# Reshaping a minibinder against a DUF1828 protein

The target is a DUF1828 domain-containing protein from Companilactobacillus.

Target sequence: MTSIANDKKKRESKMDNDSYLTFPFEMGTLKEIKIRKIISGDQISLTDDGKVVRELILAGIGLNQVQECATKFGVDFDNQTLTITTDIDHVKMAKDKILQTMLLLATR

Starting binder: MSIEEEVKEIVDALMKGEITADEAGEMVKDEDEKFLKAAVKELKKVLKRKDLTEKVRLALIYFLTPVANLMLELAERKKRQ

This is the structural model for those sequences.
Amino acid sequence: MTSIANDKKKRESKMDNDSYLTFPFEMGTLKEIKIRKIISGDQISLTDDGKVVRELILAGIGLNQVQECATKFGVDFDNQTLTITTDIDHVKMAKDKILQTMLLLATR
Amino acid sequence: MSIEEEVKEIVDALMKGEITADEAGEMVKDEDEKFLKAAVKELKKVLKRKDLTEKVRLALIYFLTPVANLMLELAERKKRQ
């Protein structure tokens, strides 16, 4: 369960510089894109914490468009947040999928 | 030839199907951040075109993916310096 409502449980991990993948891309008001990496047991979740989705909505992208694109790349879209959960052997592929989702939507 | 012209040639070749997204990625793998930023700018511009087929649009996104990953790698390297 990696919902935004549980941010308190993950506050200690924000000190690790390896908790985020930072792309030096501007998107709307964001000066950079950050993808949060959350380790839970033998699974790894990559998420935008809803921040990229918020910028997309502000730019006029519909929630149905986000859902369709996320589904195409195998990324979960729930609570206006993009998340992909995988095991450690597929983290690189999962990173590419969530990034491709964001980039395709941002360039519409 | 300028950076912008080099980037445009790669993107044009990709759109025409003369090279694949993997080949385009290989062509830029050793380029610096200035080149990669120019590539992102050109790709964003081209991806807004209404006349793209889905095949061409996906090829452009598949090329943008390694460009974005290279920029991530460079940004992480800067933090360690």

Every structure and binding effect described here is computed rather than measured.

## Helices 3 and 4 around the target's Phe23 loop

Q: The binder's Val40, in helix 3, rests against target Phe25. What is the predicted outcome of V40L for complex formation?

A: It is predicted to be essentially unaffected. Leucine only grazes target Pro24 and Phe25, so its extra carbon seems to add little. The starting design remains the incumbent, the base for each mutant until one improves on it.

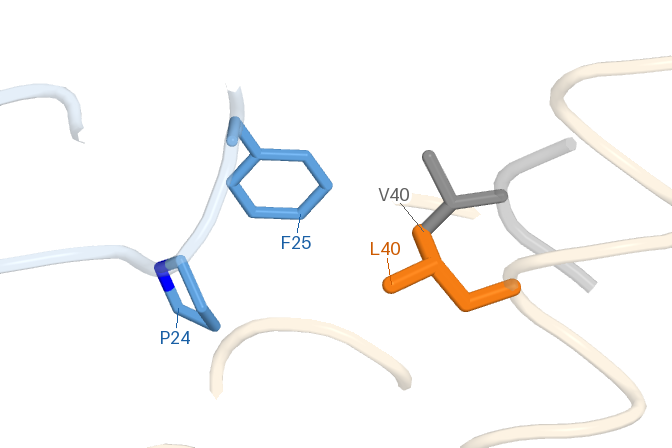
V40L beside target Pro24 and Phe25, with the old side chain gray, the new one orange and target residues blue. Throughout, dashed lines are the polar contacts of just the one model drawn; the description keeps to bonds found in a majority of the models.

Q: In helix 4, binder Asn69 hydrogen-bonds to target Asp96. Is binding increased, decreased or unchanged by N69M?

A: Decreased, in the prediction. Methionine lies against target Phe23, Lys95 and Asp96, but this flexible chain's packing apparently fails to repay the lost hydrogen bond.

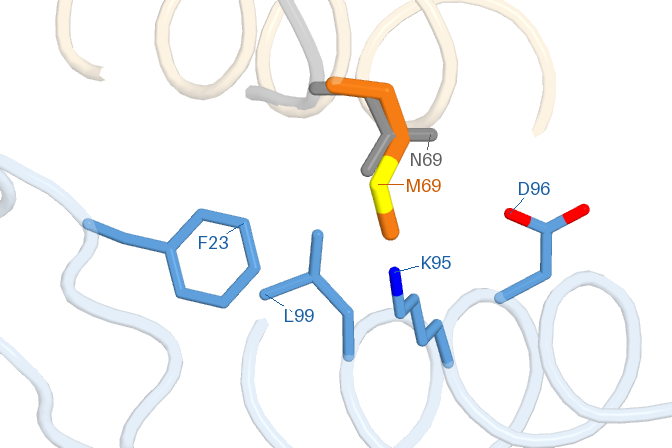
N69M among target Phe23, Lys95, Asp96 and Leu99.

Q: Binder Ile61 nestles among target Gln100, Leu103 and Leu104, while binder Met71 touches target Pro24. Is the I61R/M71L mutant worse at binding than the incumbent?

A: Yes, it is predicted to be far worse, and no reliable bound structure emerges. Pushing a charge between two leucines is the likelier culprit, though the swaps are not tested separately.

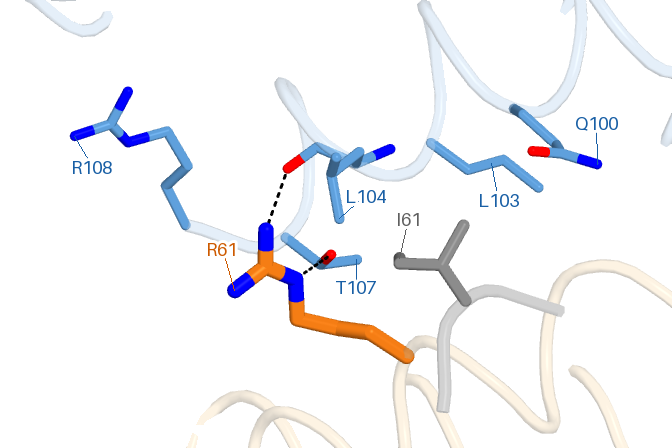
I61R with target Gln100, Leu103, Leu104, Thr107 and Arg108.

## The ends and middle of helix 4

Q: Lys79, near the binder's C-terminus, has no lasting contact with the target. Does the K79N mutant lose affinity?

A: No, predicted affinity is preserved. Asparagine finds no partner either, which probably explains why the charge is dispensable.

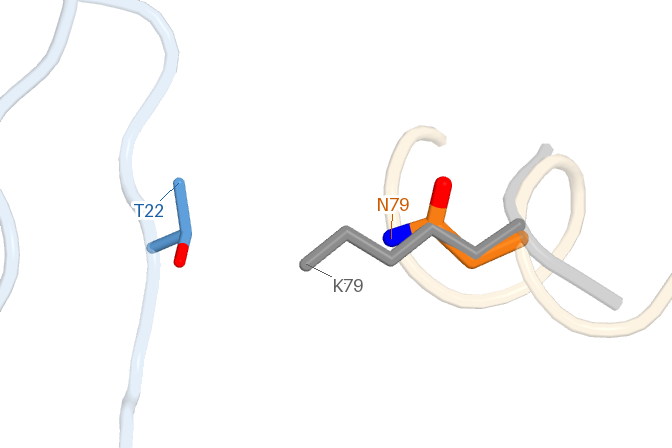
K79N with target Thr22.

Q: At the other end of helix 4, binder Glu54 also lacks a steady partner. How would E54D change engagement with the target?

A: It leaves modelled engagement about the same. Aspartate keeps the negative charge on a shorter arm and likewise stays off the target.

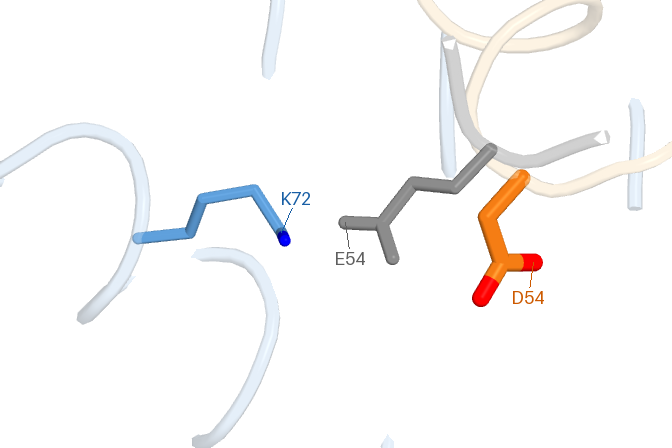
E54D with target Lys72.

Q: Binder Thr65 sits against target Asp96 and Gln100, hydrogen-bonding to the latter. Would T65K make a stronger or weaker binder?

A: Much weaker, by prediction. The complex cannot be modelled with confidence. Lysine might seem a natural partner for an aspartate, but it is probably too long for this snug, central site.

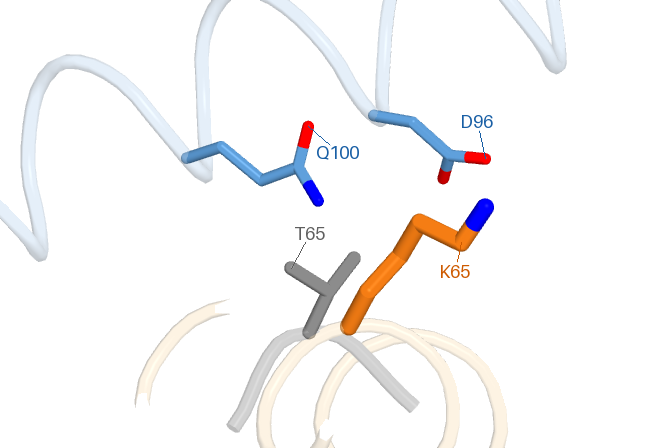
T65K beside target Asp96 and Gln100.

Q: Binder Ala68 touches target Phe23 and Phe25, and binder Leu72 lies along target Leu21, Thr22 and Phe23. What would A68Y/L72I do to complex formation?

A: The pair is predicted to leave it largely unaffected. The tyrosine meets target Pro24, Phe25 and Leu103, and the isoleucine meets target Thr22, Phe23 and Pro24. This patch seems to accept a different hydrophobic arrangement without rewarding it.

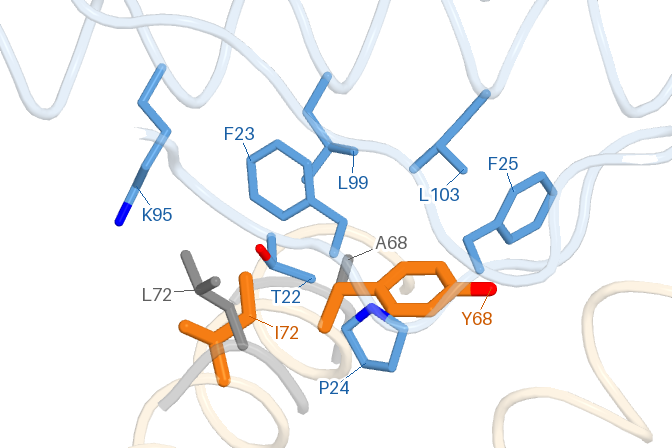
A68Y/L72I with target residues including Thr22, Phe23, Pro24, Phe25 and Leu103.

## Around target Leu104 and Thr107

Q: Binder Arg57 leans on target Leu104. Would you classify binding after R57W as increased, decreased or unchanged?

A: Predicted binding is decreased. Tryptophan keeps that contact and adds target Lys72, so the contacts alone don't explain the loss. A flexible, polar side chain may suit this edge better than a rigid ring.

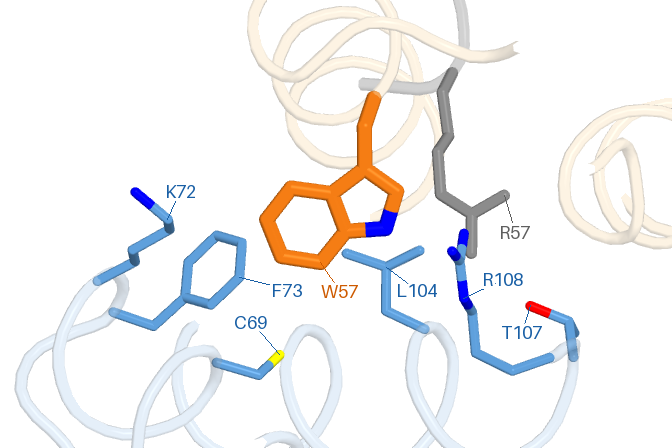
R57W with target residues including Lys72, Phe73, Leu104 and Arg108.

Q: R57D/Y62E replaces that same arginine along with binder Tyr62, which rests on target Phe73 and Gln100. Is this mutant worse at binding than the incumbent?

A: Yes, it is computed to be worse. The aspartate forms a salt bridge with target Arg108, but the glutamate holds on to nothing. One new ion pair probably cannot replace the packing lost at both positions.

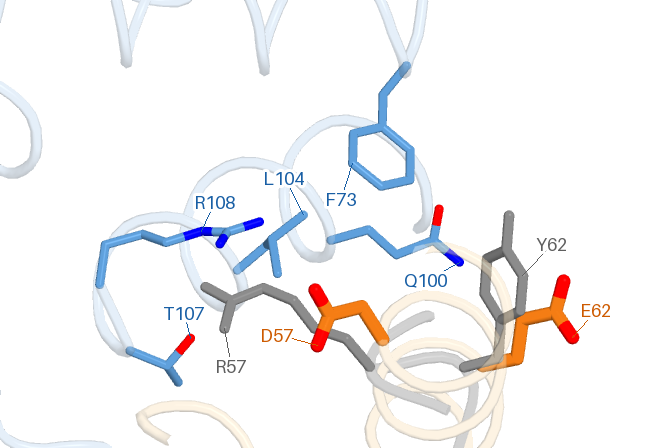
R57D/Y62E with target Phe73, Gln100, Leu104, Thr107 and Arg108.

Q: Binder Leu47, in helix 3, touches target Thr107, whereas binder Glu54 has no regular contact. Does the L47E/E54V mutant lose affinity?

A: Yes, a large loss is predicted, with no dependable placement of the binder. Charging a hydrophobic contact is a plausible cause, although valine, a poor helix former, could share the blame.

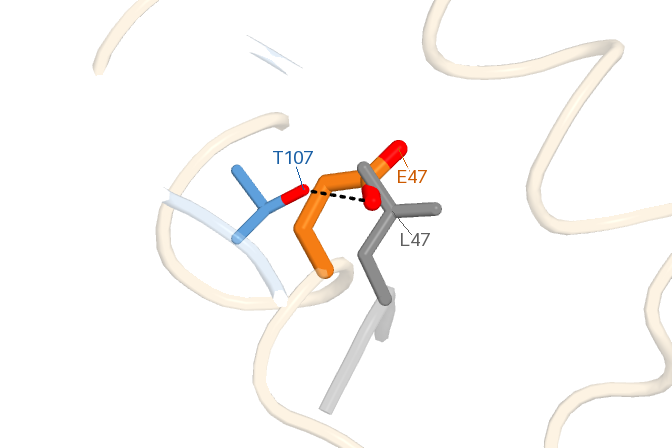
L47E beside target Thr107.

## An outlying loop and the rim near target Leu21

Q: Thr20 sits in a binder loop with no sustained target contact. How would T20S change engagement?

A: Engagement is expected to stay about level. Serine makes no contact either, so the missing methyl group seems unimportant.

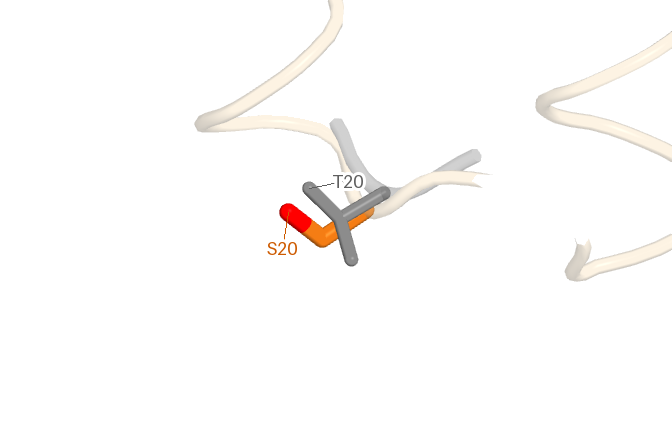
T20S, with no target residue near enough to draw.

Q: Binder Lys44 just brushes target Glu26, and binder Leu72 covers target Leu21, Thr22 and Phe23. If K44T/L72Q were made, would you call the result stronger or weaker?

A: Far stronger, by prediction, and it becomes the incumbent. The threonine has no steady target contact, while the glutamine still lies against target Leu21 and Phe23 and can hydrogen-bond to target Lys95. A polar tip may suit this rim, but neither swap is isolated, so the credit belongs to the pair.

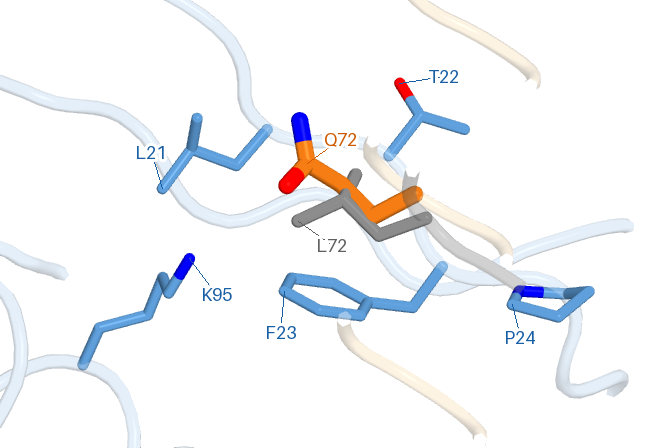
L72Q among target Leu21, Thr22, Phe23, Pro24 and Lys95.

## Facing target Asp96

Q: In the new incumbent, Thr65 still contacts target Asp96 and hydrogen-bonds to target Gln100. What do you predict for complex formation with T65I?

A: It is predicted to be strongly disfavoured. Isoleucine touches target Asp96, Leu99 and Gln100 but offers no hydrogen bond. Taken with T65K, this suggests the site needs both small size and a hydroxyl.

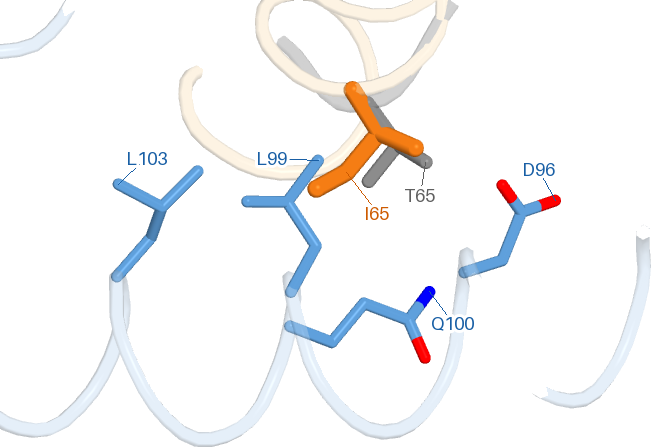
T65I with target Asp96, Leu99, Gln100 and Leu103.

Q: Binder Asn69 retains its hydrogen bond to target Asp96. Does N69D leave binding increased, decreased or unchanged?

A: Computed binding is sharply decreased. The new carboxylate forms a salt bridge with target Lys95 but sits close to target Asp96, and repulsion probably outweighs attraction. Binder Gln72 also loses touch with target Leu21.

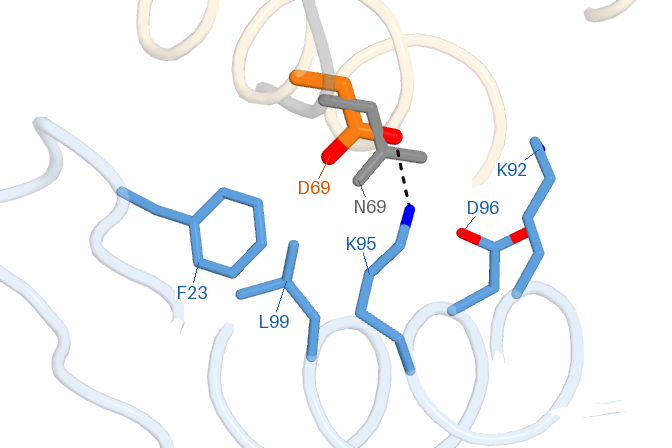
N69D with target Phe23, Lys92, Lys95, Asp96 and Leu99.

Q: N69I replaces the same hydrogen-bonding partner of target Asp96. Is this mutant worse at binding than the incumbent?

A: No, it is predicted to be better, and the swap is carried forward. Isoleucine fits against target Lys95, Asp96 and Leu99. Elsewhere, binder Arg57 trades packing on target Leu104 for hydrogen bonds to that residue's backbone and to target Thr107. Binder Val40 shifts from target Phe25 to Pro24, and binder Thr65 stops packing against target Asp96.

Hydrophobicity alone seems insufficient, given how methionine fares. A compact, branched shape that meets target Leu99 may be the difference, though N69M is tested without K44T/L72Q.

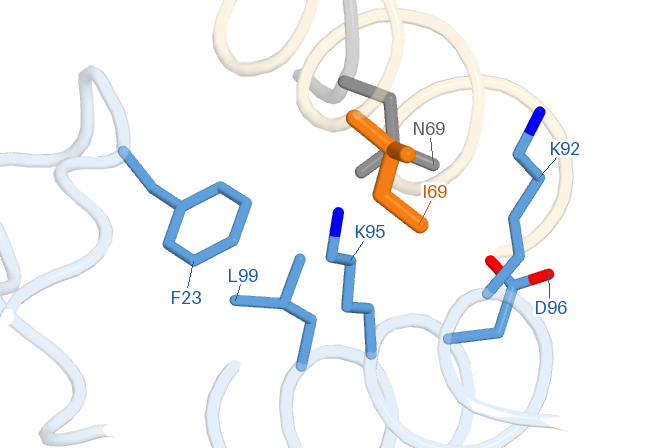
N69I with target Phe23, Lys92, Lys95, Asp96 and Leu99.

## The periphery and the scaffold

Q: Neither Thr44 nor Ala75 of the binder makes steady contact with the target. Does the T44K/A75R mutant lose affinity?

A: Yes, predicted affinity falls steeply. The restored lysine skims target Glu26, and the arginine forms a salt bridge with target Glu32. Binder Thr65 regains packing on target Asp96, but binder Glu73 loses its salt bridge to target Lys92, and binder Val40 leaves target Pro24. The new ion pair may tug the binder out of position, or lysine at 44 may itself be costly.

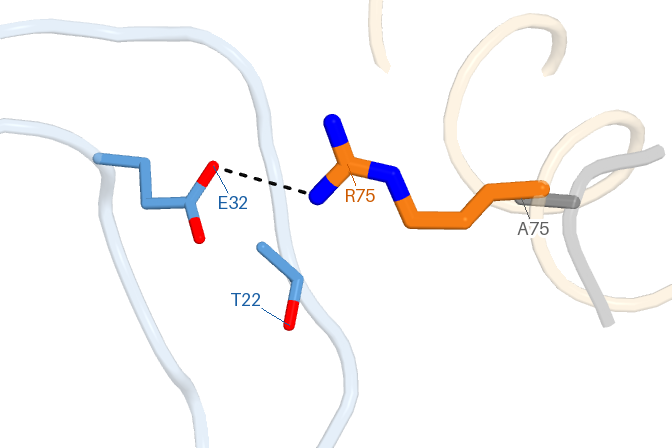
A75R with target Thr22 and Glu32.

Q: Met1 at the binder's N-terminus and Met27 in its helix 2 both lie off the interface. How would M1P/M27E change engagement?

A: It weakens predicted engagement. Neither new residue engages the target, yet the salt bridge from binder Glu73 to target Lys92 disappears. Direct contacts offer no explanation; perhaps the added charge unsettles the binder's own helix packing.

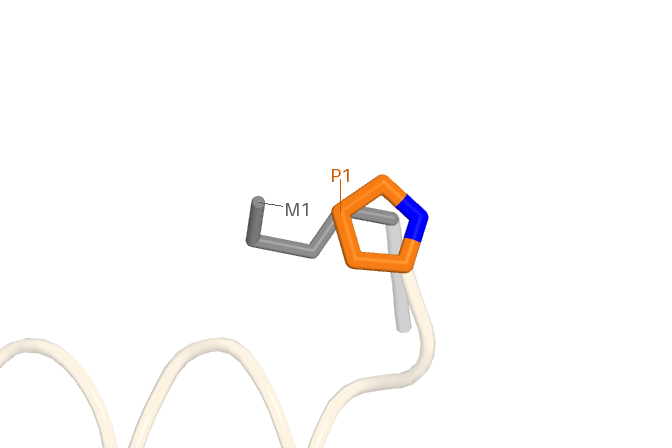
M1P, with no target residue within drawing range.

## The binding face of helix 4

Q: Binder Gln72 touches target Leu21 and Phe23 and hydrogen-bonds to target Lys95. Would Q72W give a stronger or weaker binder?

A: A far weaker one is predicted. Tryptophan spreads over target Leu21, Thr22 and Phe23 and bonds to the backbone of target Tyr20, giving up the lysine. Binder Arg57 loses both hydrogen bonds and returns to packing on target Leu104, while binder Val40 slips back from target Pro24 to Phe25. The bulky ring seems to win local contact at the expense of the overall fit.

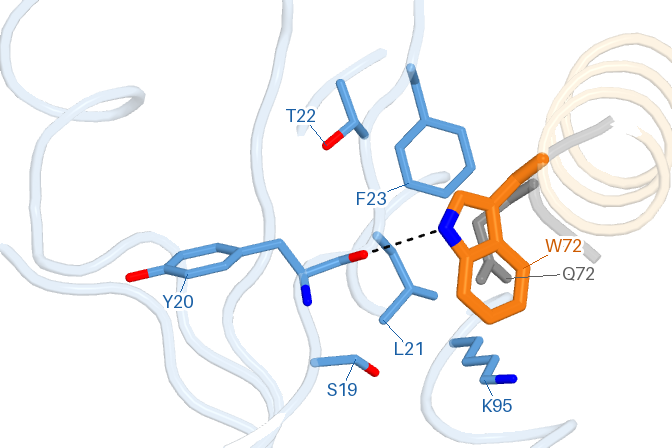
Q72W with target residues including Tyr20, Leu21, Thr22, Phe23 and Lys95.

Q: Binder Ile61 remains tucked against target Gln100, Leu103 and Leu104. What outcome would I61S have for complex formation?

A: It is predicted to be heavily disfavoured. Serine scarcely reaches the two leucines, and binder Leu64 loses target Phe25, although binder Thr65 regains packing on target Asp96. The site probably needs a substantial nonpolar side chain, which would also fit the I61R/M71L result.

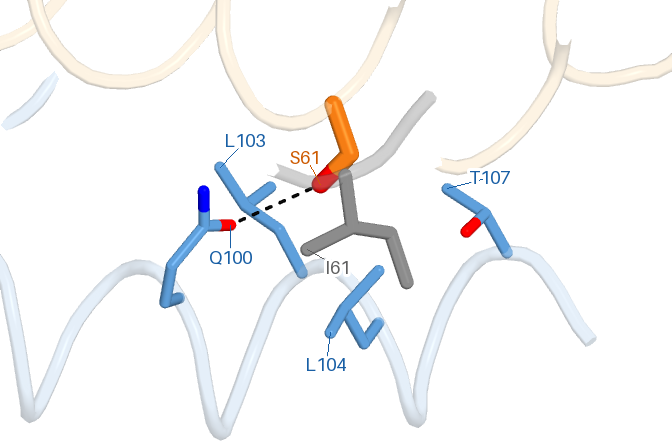
I61S with target Gln100, Leu103, Leu104 and Thr107.

## The whole interface

The best design carries K44T/N69I/L72Q. It is predicted to bind far better than the start, with a confidently modelled interface.

Final binder: MSIEEEVKEIVDALMKGEITADEAGEMVKDEDEKFLKAAVKELTKVLKRKDLTEKVRLALIYFLTPVAILMQELAERKKRQ

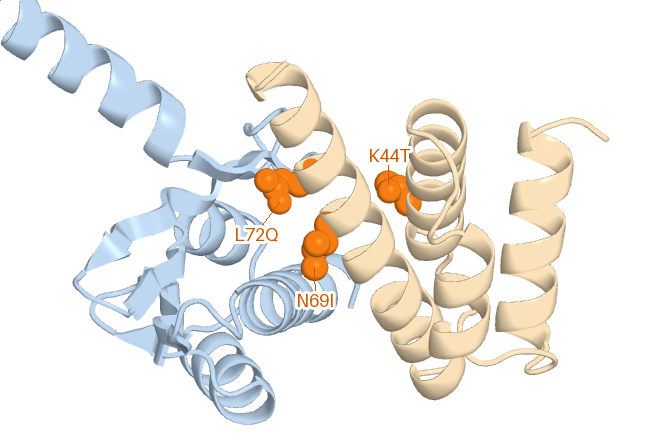
The final complex, with the target pale blue, the binder pale orange and the side chains changed by K44T/N69I/L72Q as orange spheres.

The predictions favour a binder that lays helix 4 between the target's Lys92–Thr107 helix and its Leu21–Phe25 stretch. At the centre, they favour hydrophobic bulk at binder position 61, against target Leu103 and Leu104, and a small hydrogen-bonding threonine at 65, beside target Asp96 and Gln100. Of the residues tried, branched isoleucine does best at binder position 69, and the best design has glutamine at 72, combining packing with a hydrogen bond to target Lys95.

Around that centre, the models support keeping the binder's Leu47 and Tyr62 for packing, though both are changed only in double mutants, along with its Arg57 and Glu73 for polar contacts. Binder positions 20, 40, 54 and 79 tolerate the mild swaps tried, without gain.

The predictions argue against shrinking or charging binder position 61, enlarging 65 at the cost of its hydroxyl, putting an acid at 69 beside target Asp96, and placing tryptophan at binder position 57 or 72. A new salt bridge is no guarantee of better predicted binding when it costs existing contacts or brings like charges together.